User: The target is bacterial 6,7-dimethyl-8-ribityllumazine synthase: MNCKEYNGNLNAKGLKFGLVISRHNDLFTRQLLSGALDCLSRHGAGEADIAIVWVPGAFEQPLAIQKLAKSGKYNALIALGAVIQGATPHASLINAQVTRALTQISLDSGIPVVDGIVAAENLDQAIERCGSKAGNRGWSAAQSAIEMAALMKQLD

The starting nanobody, numbered sequentially, is: QVQLVESGGGLVQTGGSLRLSCAASGRTFSIERMGWFRQAPGKEREFVSSIIFQGDITFYANSVKGRFTISRDNAKNTVYLQMNSLKAEDTAVYYCAAAVELRGHLGDEEAYDYWGQGTQVTVSS

The predicted pose of the binder on its target:
């Protein structure tokens, strides 16, 4: 095969990351943060190149992400949160609106924004998606952030 | 209400090893990470290494990666910095730092809440 390929490698050395973490359901979001930081560290990210911002809940994540994106300081941004189905019928609509906003911020800024918000129907599902049994969503979000940041550098 | 005491500094020849210890006391249950910084004469204090307690996630400055290892003993609230293959440029006062929250830029001094008094490491040829 002689065609030119562009592939983001999983080398985070020299890349800068902004992590926006929800305090809502922080038992789970701390696990997501741990997974993301573990992934970034093992792929060569420096502590000086990682910024962590806490927000009250998932609804507040798009504004914080937008501010970080506009700063020009980061190669990728990661939203980490946990939204567990509650008594209200609007939880899924709020999650969809947050995801749409994060996508728009990424497109507007040209900076990868990875949605690491776990939307769980119950506590058991949240435990599986925030822990090692089913894979840590924070880890996989960070891995995607590394790959996308590296890819963007290849594409200019 | 957290106190940090460094020990293990001293004089060592190039290529040698030292192990620094940082013992935390007081309200240690609130600590989420600890780290090491160093300051050579006439230079700004710089990040060396850190460990985040949940998951024992470690970070290293490029200048020490492969030579220094950070670890901890949870039962003793003590963090260690094993320094191998020491070079003259490793000569500095080494400071232990602790943070009760993971926030801000994790390599910045401002992200740490408590600091030790420092321990001198001198590497001679």
């Amino acid at each position: 095969m002689n065609c030119k390929e562009y592939n983001g490698n999983l080398n985070a050395k020299g890349l800068k990351f902004g992590l926006v973490i929800s305090r809502h359901n922080d038992l789970f979001t701390r696990q997501l943060l741990s997974g993301a930081l573990d992934c970034l560290s093992r792929h060569g990210a420096g502590e000086a190149d990682i910024a962590i911002v806490w927000v009250p809940g998932a609804f507040e994540q798009p504004l914080a992400i937008q501010k970080l994106a506009k700063s020009g300081k980061y190669n990728a941004l990661i939203a980490l949160g946990a939204v567990i189905q509650g008594a209200t019928p609007h939880a899924s609509l709020i999650n969809a609106q947050v995801t749409r906003a994060l996508t728009q911020i990424s497109l507007d800024s040209g900076i990868p924004v990875v949605d690491g918000i776990v939307a769980a129907e119950n506590l058991d599902q949240a435990i599986e998606r925030c822990g090692s049994k089913a894979g840590n969503r924070g880890w996989s979000a960070a891995q995607s952030a590394i790959e996308m940041a590296a890819l963007m550098k290849q594409l200019d | 209400q957290v106190q940090l005491v460094e020990s293990g500094g001293g004089l060592v020849q190039t290529g040698g090893s030292l192990r620094l210890s940082c013992a935390a006391s007081g309200r240690t249950f609130s600590i989420e990470r600890m780290g090491w910084f160093r300051q050579a004469p006439g230079k700004e204090r710089e990040f060396v290494s850190s460990i985040i307690f949940q998951g024992d996630i470690t970070f290293y400055a490029n200048s020490v990666k492969g030579r220094f290892t950070i670890s901890r003993d949870n039962a003793k609230n003590t963090v260690y910095l094993q320094m191998n293959s020491l070079k003259a440029e490793d000569t500095a006062v080494y400071y232990c730092a602790a943070a009760v929250e993971l926030r801000g830029h994790l390599g910045d001094e401002e992200a740490y809440d408590y600091w030790g008094q420092g321990t001198q490491v001198t590497v001679s040829s």

Expert: All structures and outcomes here are predicted; none comes from a binding experiment.

User: Binder I57 in CDR2 rests against target S34, L37 and D38. Would I57->T raise or lower predicted binding?

Expert: Neither, most likely, so the starting design remains the reference. Threonine keeps only the D38 contact, suggesting that the others contribute little.

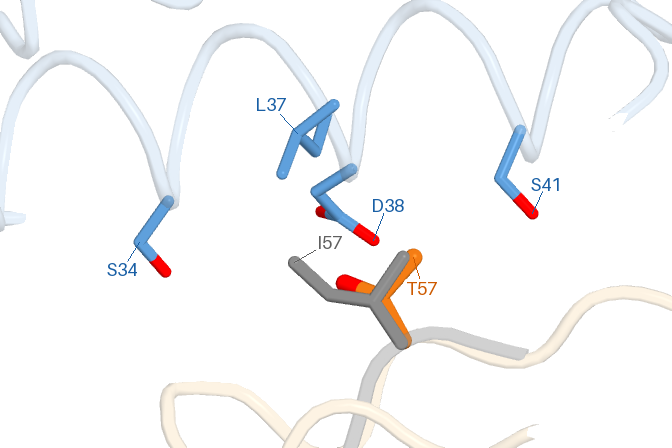
I57->T, with the old side chain gray, the new one orange, and target S34, L37, D38 and S41 blue. The close-ups each come from a single predicted structure, whose polar contacts are dashed; the text goes by what most predictions agree on, which may be fewer bonds.

User: Is E32->Q + S50->K + I52->L an improvement or a liability? Binder E32 forms a salt bridge with target R30, S50 hydrogen-bonds to target E47, and I52 grazes target L37.

Expert: A large predicted liability, with no reliable placement of the binder. Losing the charge pair or crowding E47 with a long lysine could each be responsible.

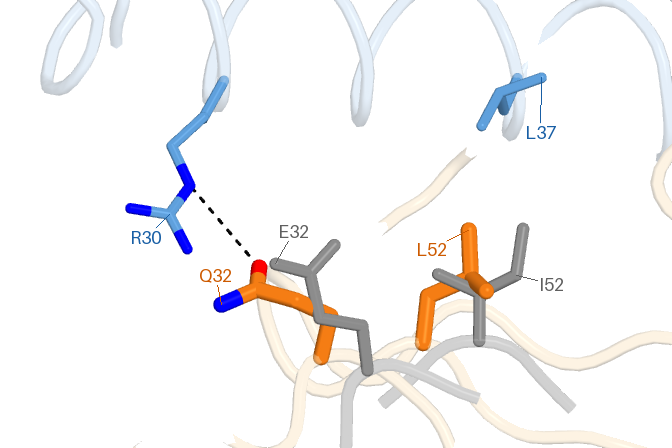
E32->Q and I52->L beside target R30 and L37.

User: How does F59->Q + L102->F + H105->R affect the bound state? F59 lies against target S41, G46, E47 and I50. In CDR3, L102 touches target L33 and hydrogen-bonds through the backbone to target W54, while H105 meets target A51.

Expert: The modelled complex is greatly destabilised, and its geometry becomes uncertain. Removing the F59 ring may cost important packing, though either CDR3 substitution could also interfere.

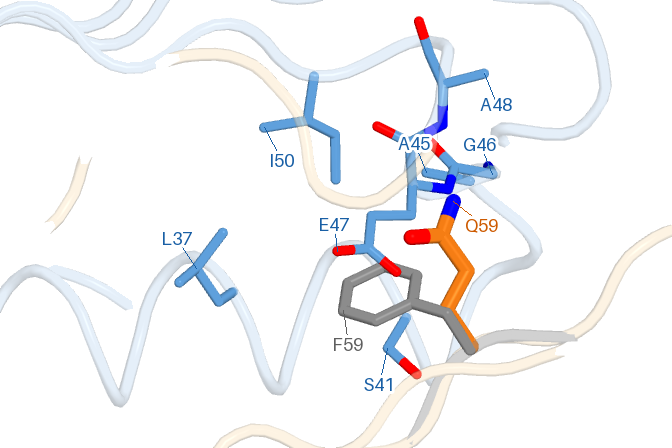
F59->Q, overlaid on the reference pose, near target S41, E47 and I50.

User: Binder S50 and Y112 hydrogen-bond to target E47. L106 nestles against target E47, I50 and I52, pairing backbones with I50. Which way does S50->T + L106->V + Y112->F move predicted binding?

Expert: Sharply down, and no convincing pose emerges. Phenylalanine lacks tyrosine's hydroxyl and valine has less reach than leucine, so both polar and nonpolar contacts may suffer.

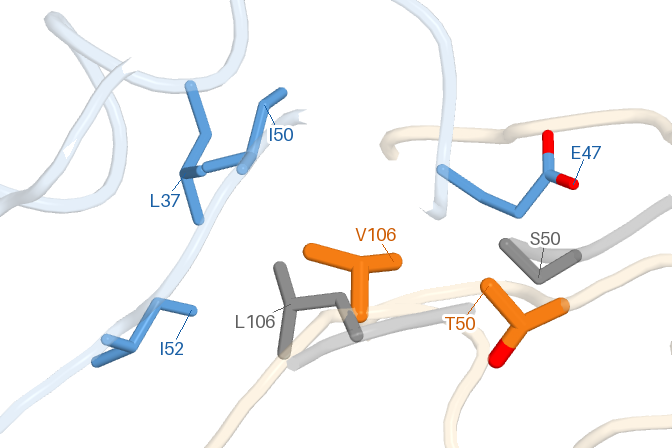
L106->V and S50->T near target L37, E47, I50 and I52.

User: Does R103->Y + G104->F help or hurt? R103 brushes target I52 and W54, and G104 pairs backbones with target I52.

Expert: It hurts predicted binding. Both rings make only glancing contact, and position 104 loses its hydrogen bond. So do L106 and G107, whose backbones pair with target I50 and E47 in the reference, and the salt bridge from binder E101 to target R23 disappears. The added bulk probably displaces CDR3.

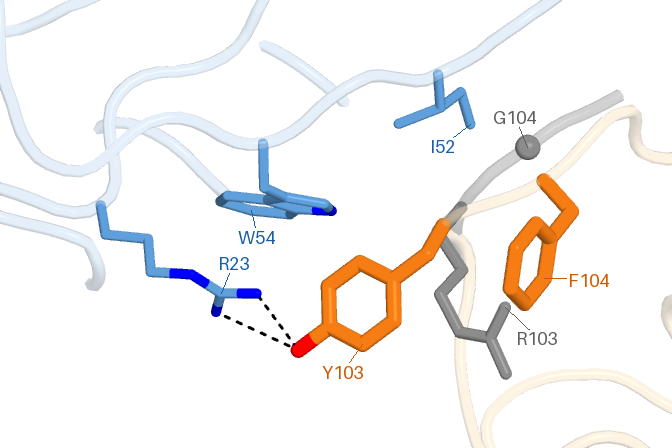
G104->F and R103->Y beside target R23, I52 and W54.

User: What happens to the complex with F59->Y + G104->T, which changes the ring against target S41 and the glycine bonded to target I52?

Expert: It is predicted to be much less stable, with no dependable binding mode. The extra hydroxyl or the branched threonine may fit poorly, but this design cannot separate them.

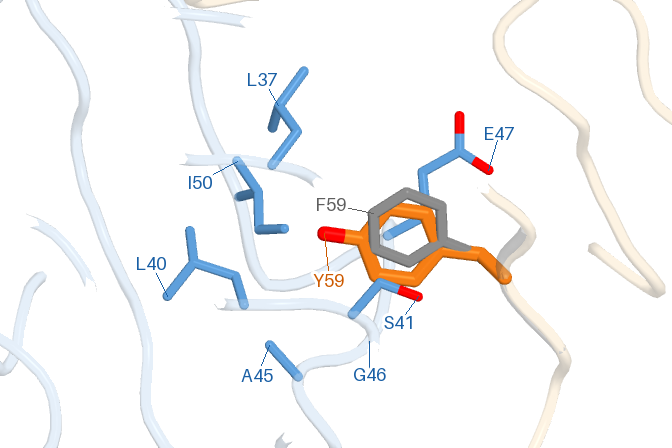
F59->Y, superimposed on the reference pose, near target L37, S41 and I50.

User: Would G104->Y alone, at that same backbone contact with target I52, raise or lower predicted binding?

Expert: It is expected to lower it. Tyrosine keeps that bond, but G107 loses its own to target E47. Glycine may permit a loop shape that residues with side chains disturb.

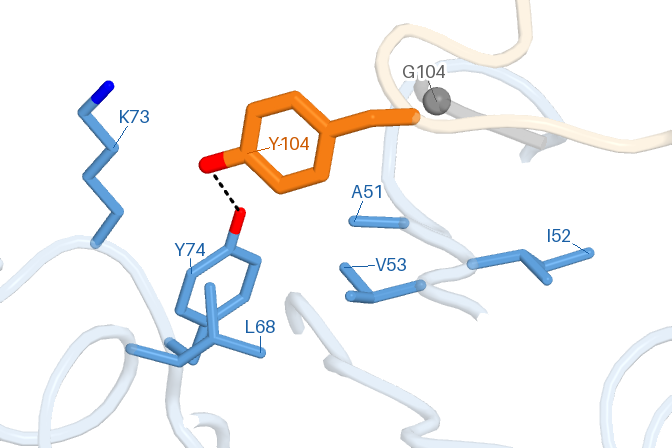
G104->Y near target A51, I52 and V53.

User: Is L106->H an asset or a liability where leucine contacts target E47, I50 and I52?

Expert: A severe predicted liability, leaving the binder without a well-defined position. A flat, polar ring is probably a poor match for the target's isoleucines.

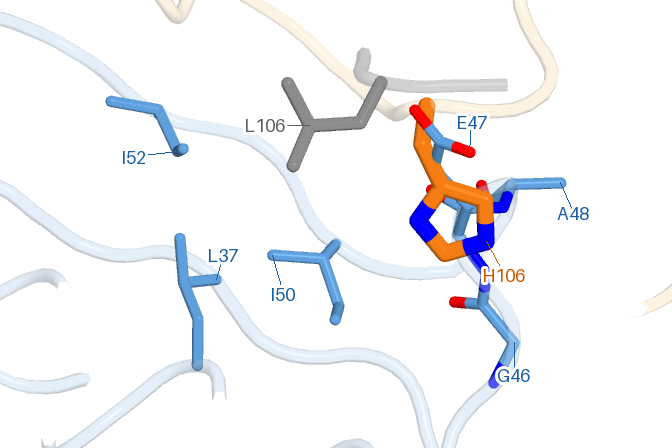
L106->H, overlaid on the reference pose, near target E47, I50 and I52.

User: How does I57->V + E101->V + L102->N affect the bound state? I57 touches target S34, L37 and D38, E101 pairs with target R23, and L102 contacts target L33 and W54.

Expert: It is destabilised in the prediction. V57 keeps L37 and D38, V101 has no lasting contact, and N102 retains the W54 bond but leaves L33. Since position 57 tolerates threonine, the lost salt bridge and L33 packing are the likelier causes.

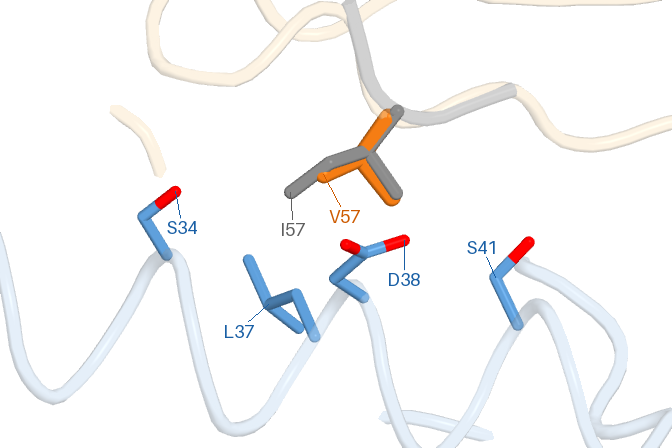
I57->V beside target S34, L37, D38 and S41.

User: Does computed binding rise or fall with F59->W + G104->D, replacing the ring against target I50 and the glycine paired with target I52?

Expert: It is expected to fall steeply, and no trustworthy pose results. Tryptophan may be too large, while aspartate puts charge and a side chain where glycine seems preferred.

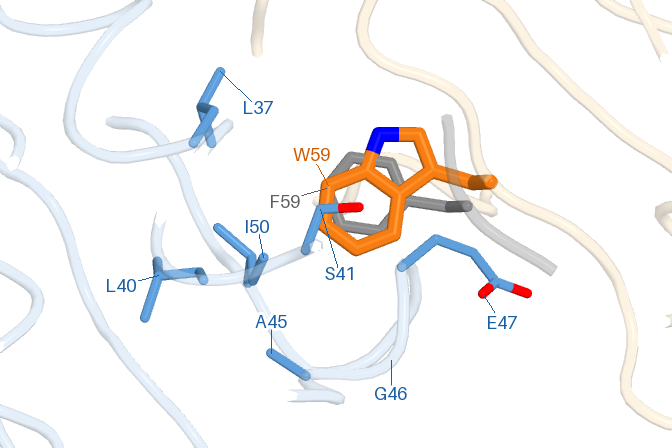
F59->W near target L37, S41, E47 and I50.

User: Does I57->W + F59->Y + Y112->H improve matters? The first two residues lie against the target helix bearing L37 and S41, and Y112 hydrogen-bonds to target E47.

Expert: No, predicted binding is far weaker and the binder's placement is unresolved. Larger side chains may crowd the helix, and the shorter histidine may miss E47.

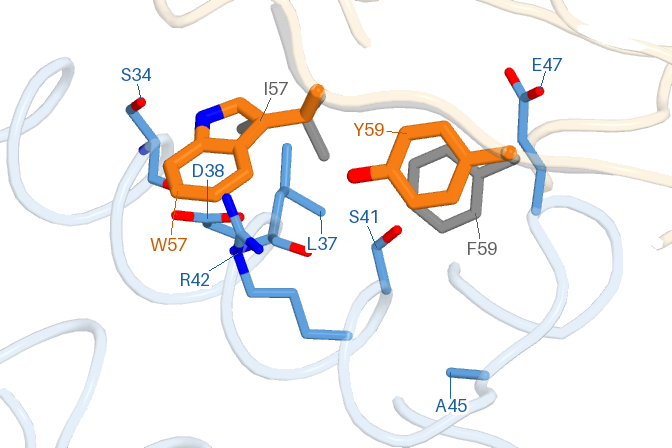
F59->Y and I57->W, superimposed on the reference pose, near target L37, D38 and S41.

User: What does I52->V + Q54->L do to the complex? Binder I52 grazes target L37. Q54 hydrogen-bonds to target Q31 and touches target S34, with a backbone hydrogen bond there too.

Expert: The modelled complex is stabilised, and this becomes the reference. V52 makes no persistent contact, while L54 lies along target R30, Q31 and S34 and keeps the backbone bond. Covering the nonpolar parts of those side chains may outweigh the lost Q31 bond, though V52 could contribute indirectly.

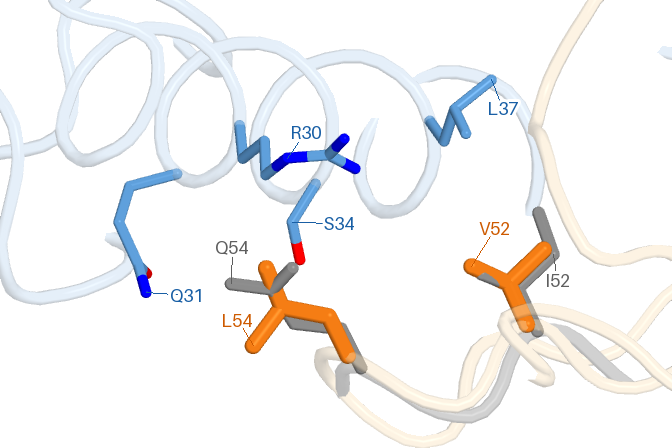
Q54->L and I52->V beside target R30, Q31, S34 and L37.

User: In this reference, L106 and G107 both pair backbones with target E47, and L106 still contacts target I50 and I52. Would L106->H + G107->Y raise or lower predicted binding?

Expert: It is predicted to lower it greatly, with no credible pose. L106->H is damaging alone in the starting design, so the tyrosine's effect is unclear.

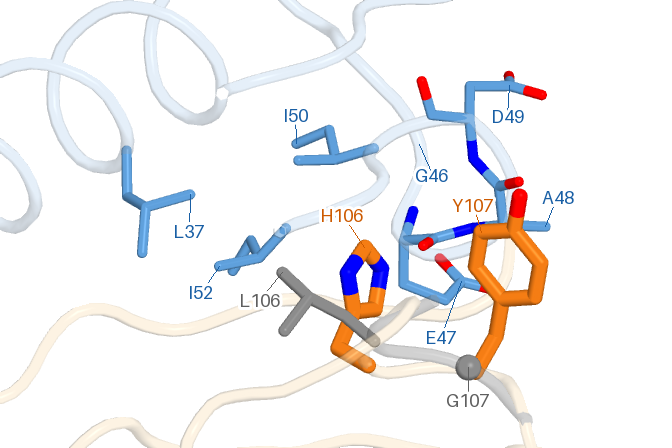
L106->H and G107->Y, overlaid on the reference pose, near target E47, I50 and I52.

User: Is F59->Y by itself helpful or harmful, where phenylalanine meets target S41, E47 and I50?

Expert: Very harmful to predicted binding. Tyrosine keeps those contacts and adds a hydrogen bond to the backbone of target L37, but G107 loses its bond to E47. Accommodating the hydroxyl may shift the neighbouring CDR3, so an extra hydrogen bond need not be a gain.

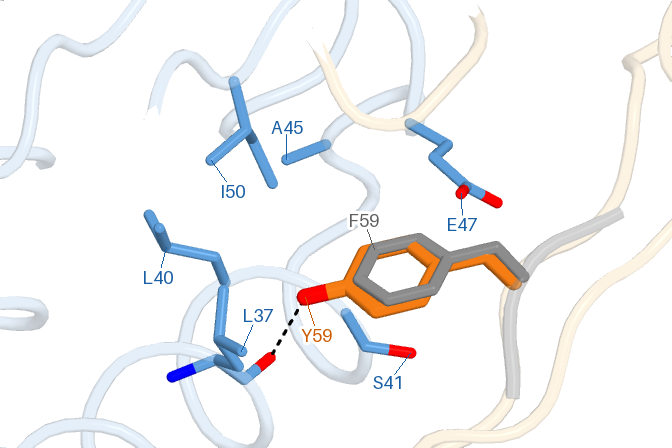
F59->Y near target L37, S41, E47 and I50.

User: How does the bound state respond to H105->I, where histidine rests on target A51?

Expert: It is predicted to be more stable, making this the reference. I105 contacts target A48 instead, and binder E101 gains packing against target W54. An aliphatic side chain probably suits this alanine-bearing surface better.

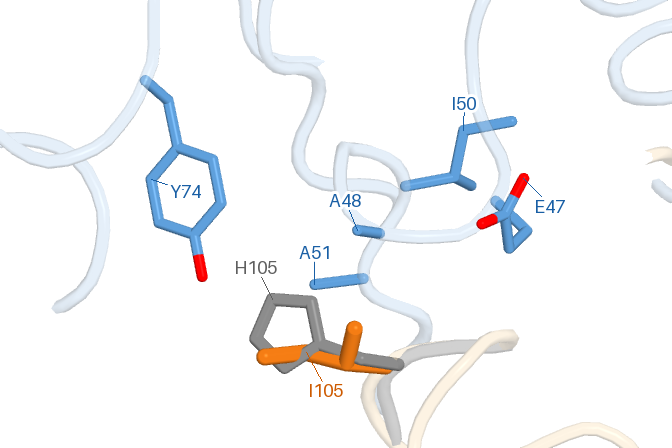
H105->I near target A48, I50 and A51.

User: Which way does R33->L + M34->V + L102->I move modelled binding? Binder R33 and M34 in CDR1 have no stable target contacts, while L102 engages target L33 and W54.

Expert: Up, in the prediction, so all three carry into the reference. I102 keeps both contacts, the CDR1 pair still makes none, and I105 now also reaches target A51. The loops may settle differently, but the contacts do not reveal which substitution helps.

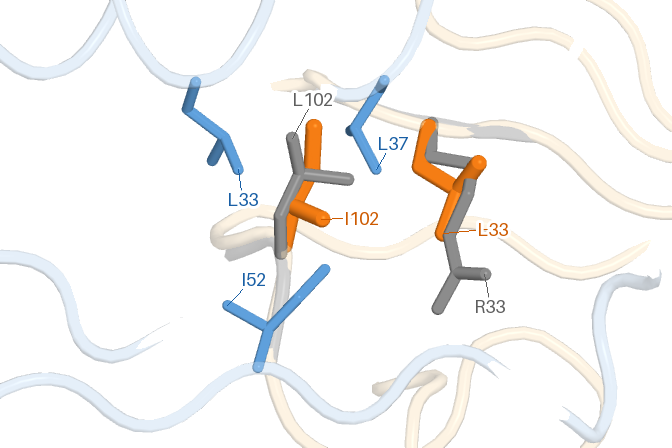
L102->I and R33->L near target L33, L37 and I52.

User: Is G55->S + L106->V an improvement or a liability? G55 skims target S34. L106 sits against target E47, I50 and I52, pairing backbones with E47 and I50.

Expert: A major predicted liability, without a reliable pose. As in the earlier design containing L106->V, valine may underfill the site, although serine could also constrain CDR2.

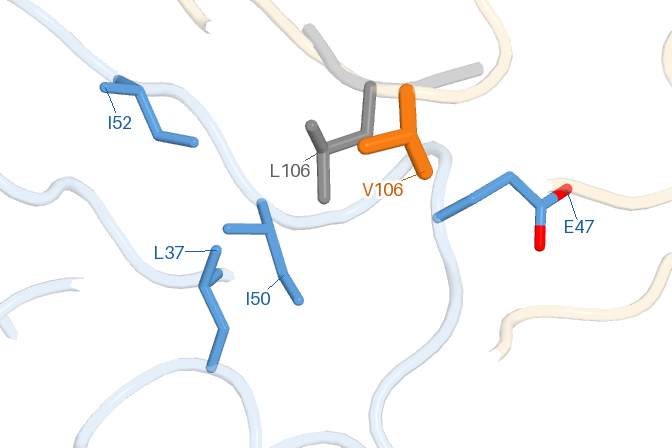
L106->V, superimposed on the reference pose, near target E47, I50 and I52.

User: Which design is best overall?

Expert: The one carrying R33->L + M34->V + I52->V + Q54->L + L102->I + H105->I. It has a confidently modelled interface and far better predicted binding than the start.

Its sequence is: QVQLVESGGGLVQTGGSLRLSCAASGRTFSIELVGWFRQAPGKEREFVSSIVFLGDITFYANSVKGRFTISRDNAKNTVYLQMNSLKAEDTAVYYCAAAVEIRGILGDEEAYDYWGQGTQVTVSS

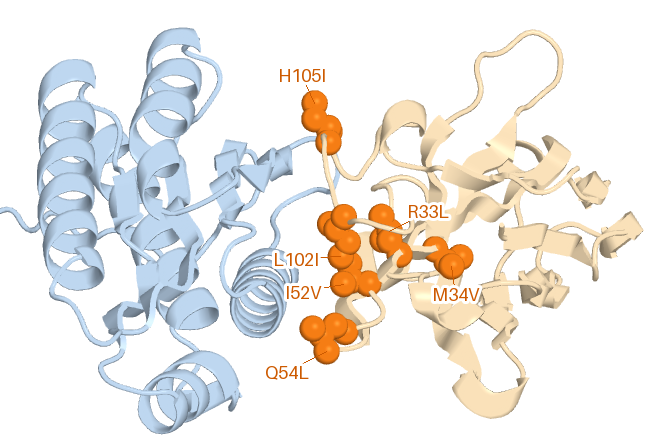
The final complex, with the target pale blue, the binder pale orange and the substituted side chains as orange spheres.

User: What does this target want from a binder?

Expert: The predictions favor a CDR3 that pairs backbones with target E47, I50 and I52, using glycines at 104 and 107 and leucine at 106. They also favor phenylalanine at binder position 59, against target S41, E47 and I50.

Around that core, aliphatic side chains suit binder position 105 near target A48 and A51, and probably 54 along target R30 to S34 and 102 against target L33. Binder E32 and E101 keep their salt bridges to target R30 and R23, though neither is tested alone. Position 57 tolerates threonine.

The predictions argue against tyrosine at 59, bulk at 104 and histidine at 106. Other replacements at those positions also fare poorly, though only in combinations.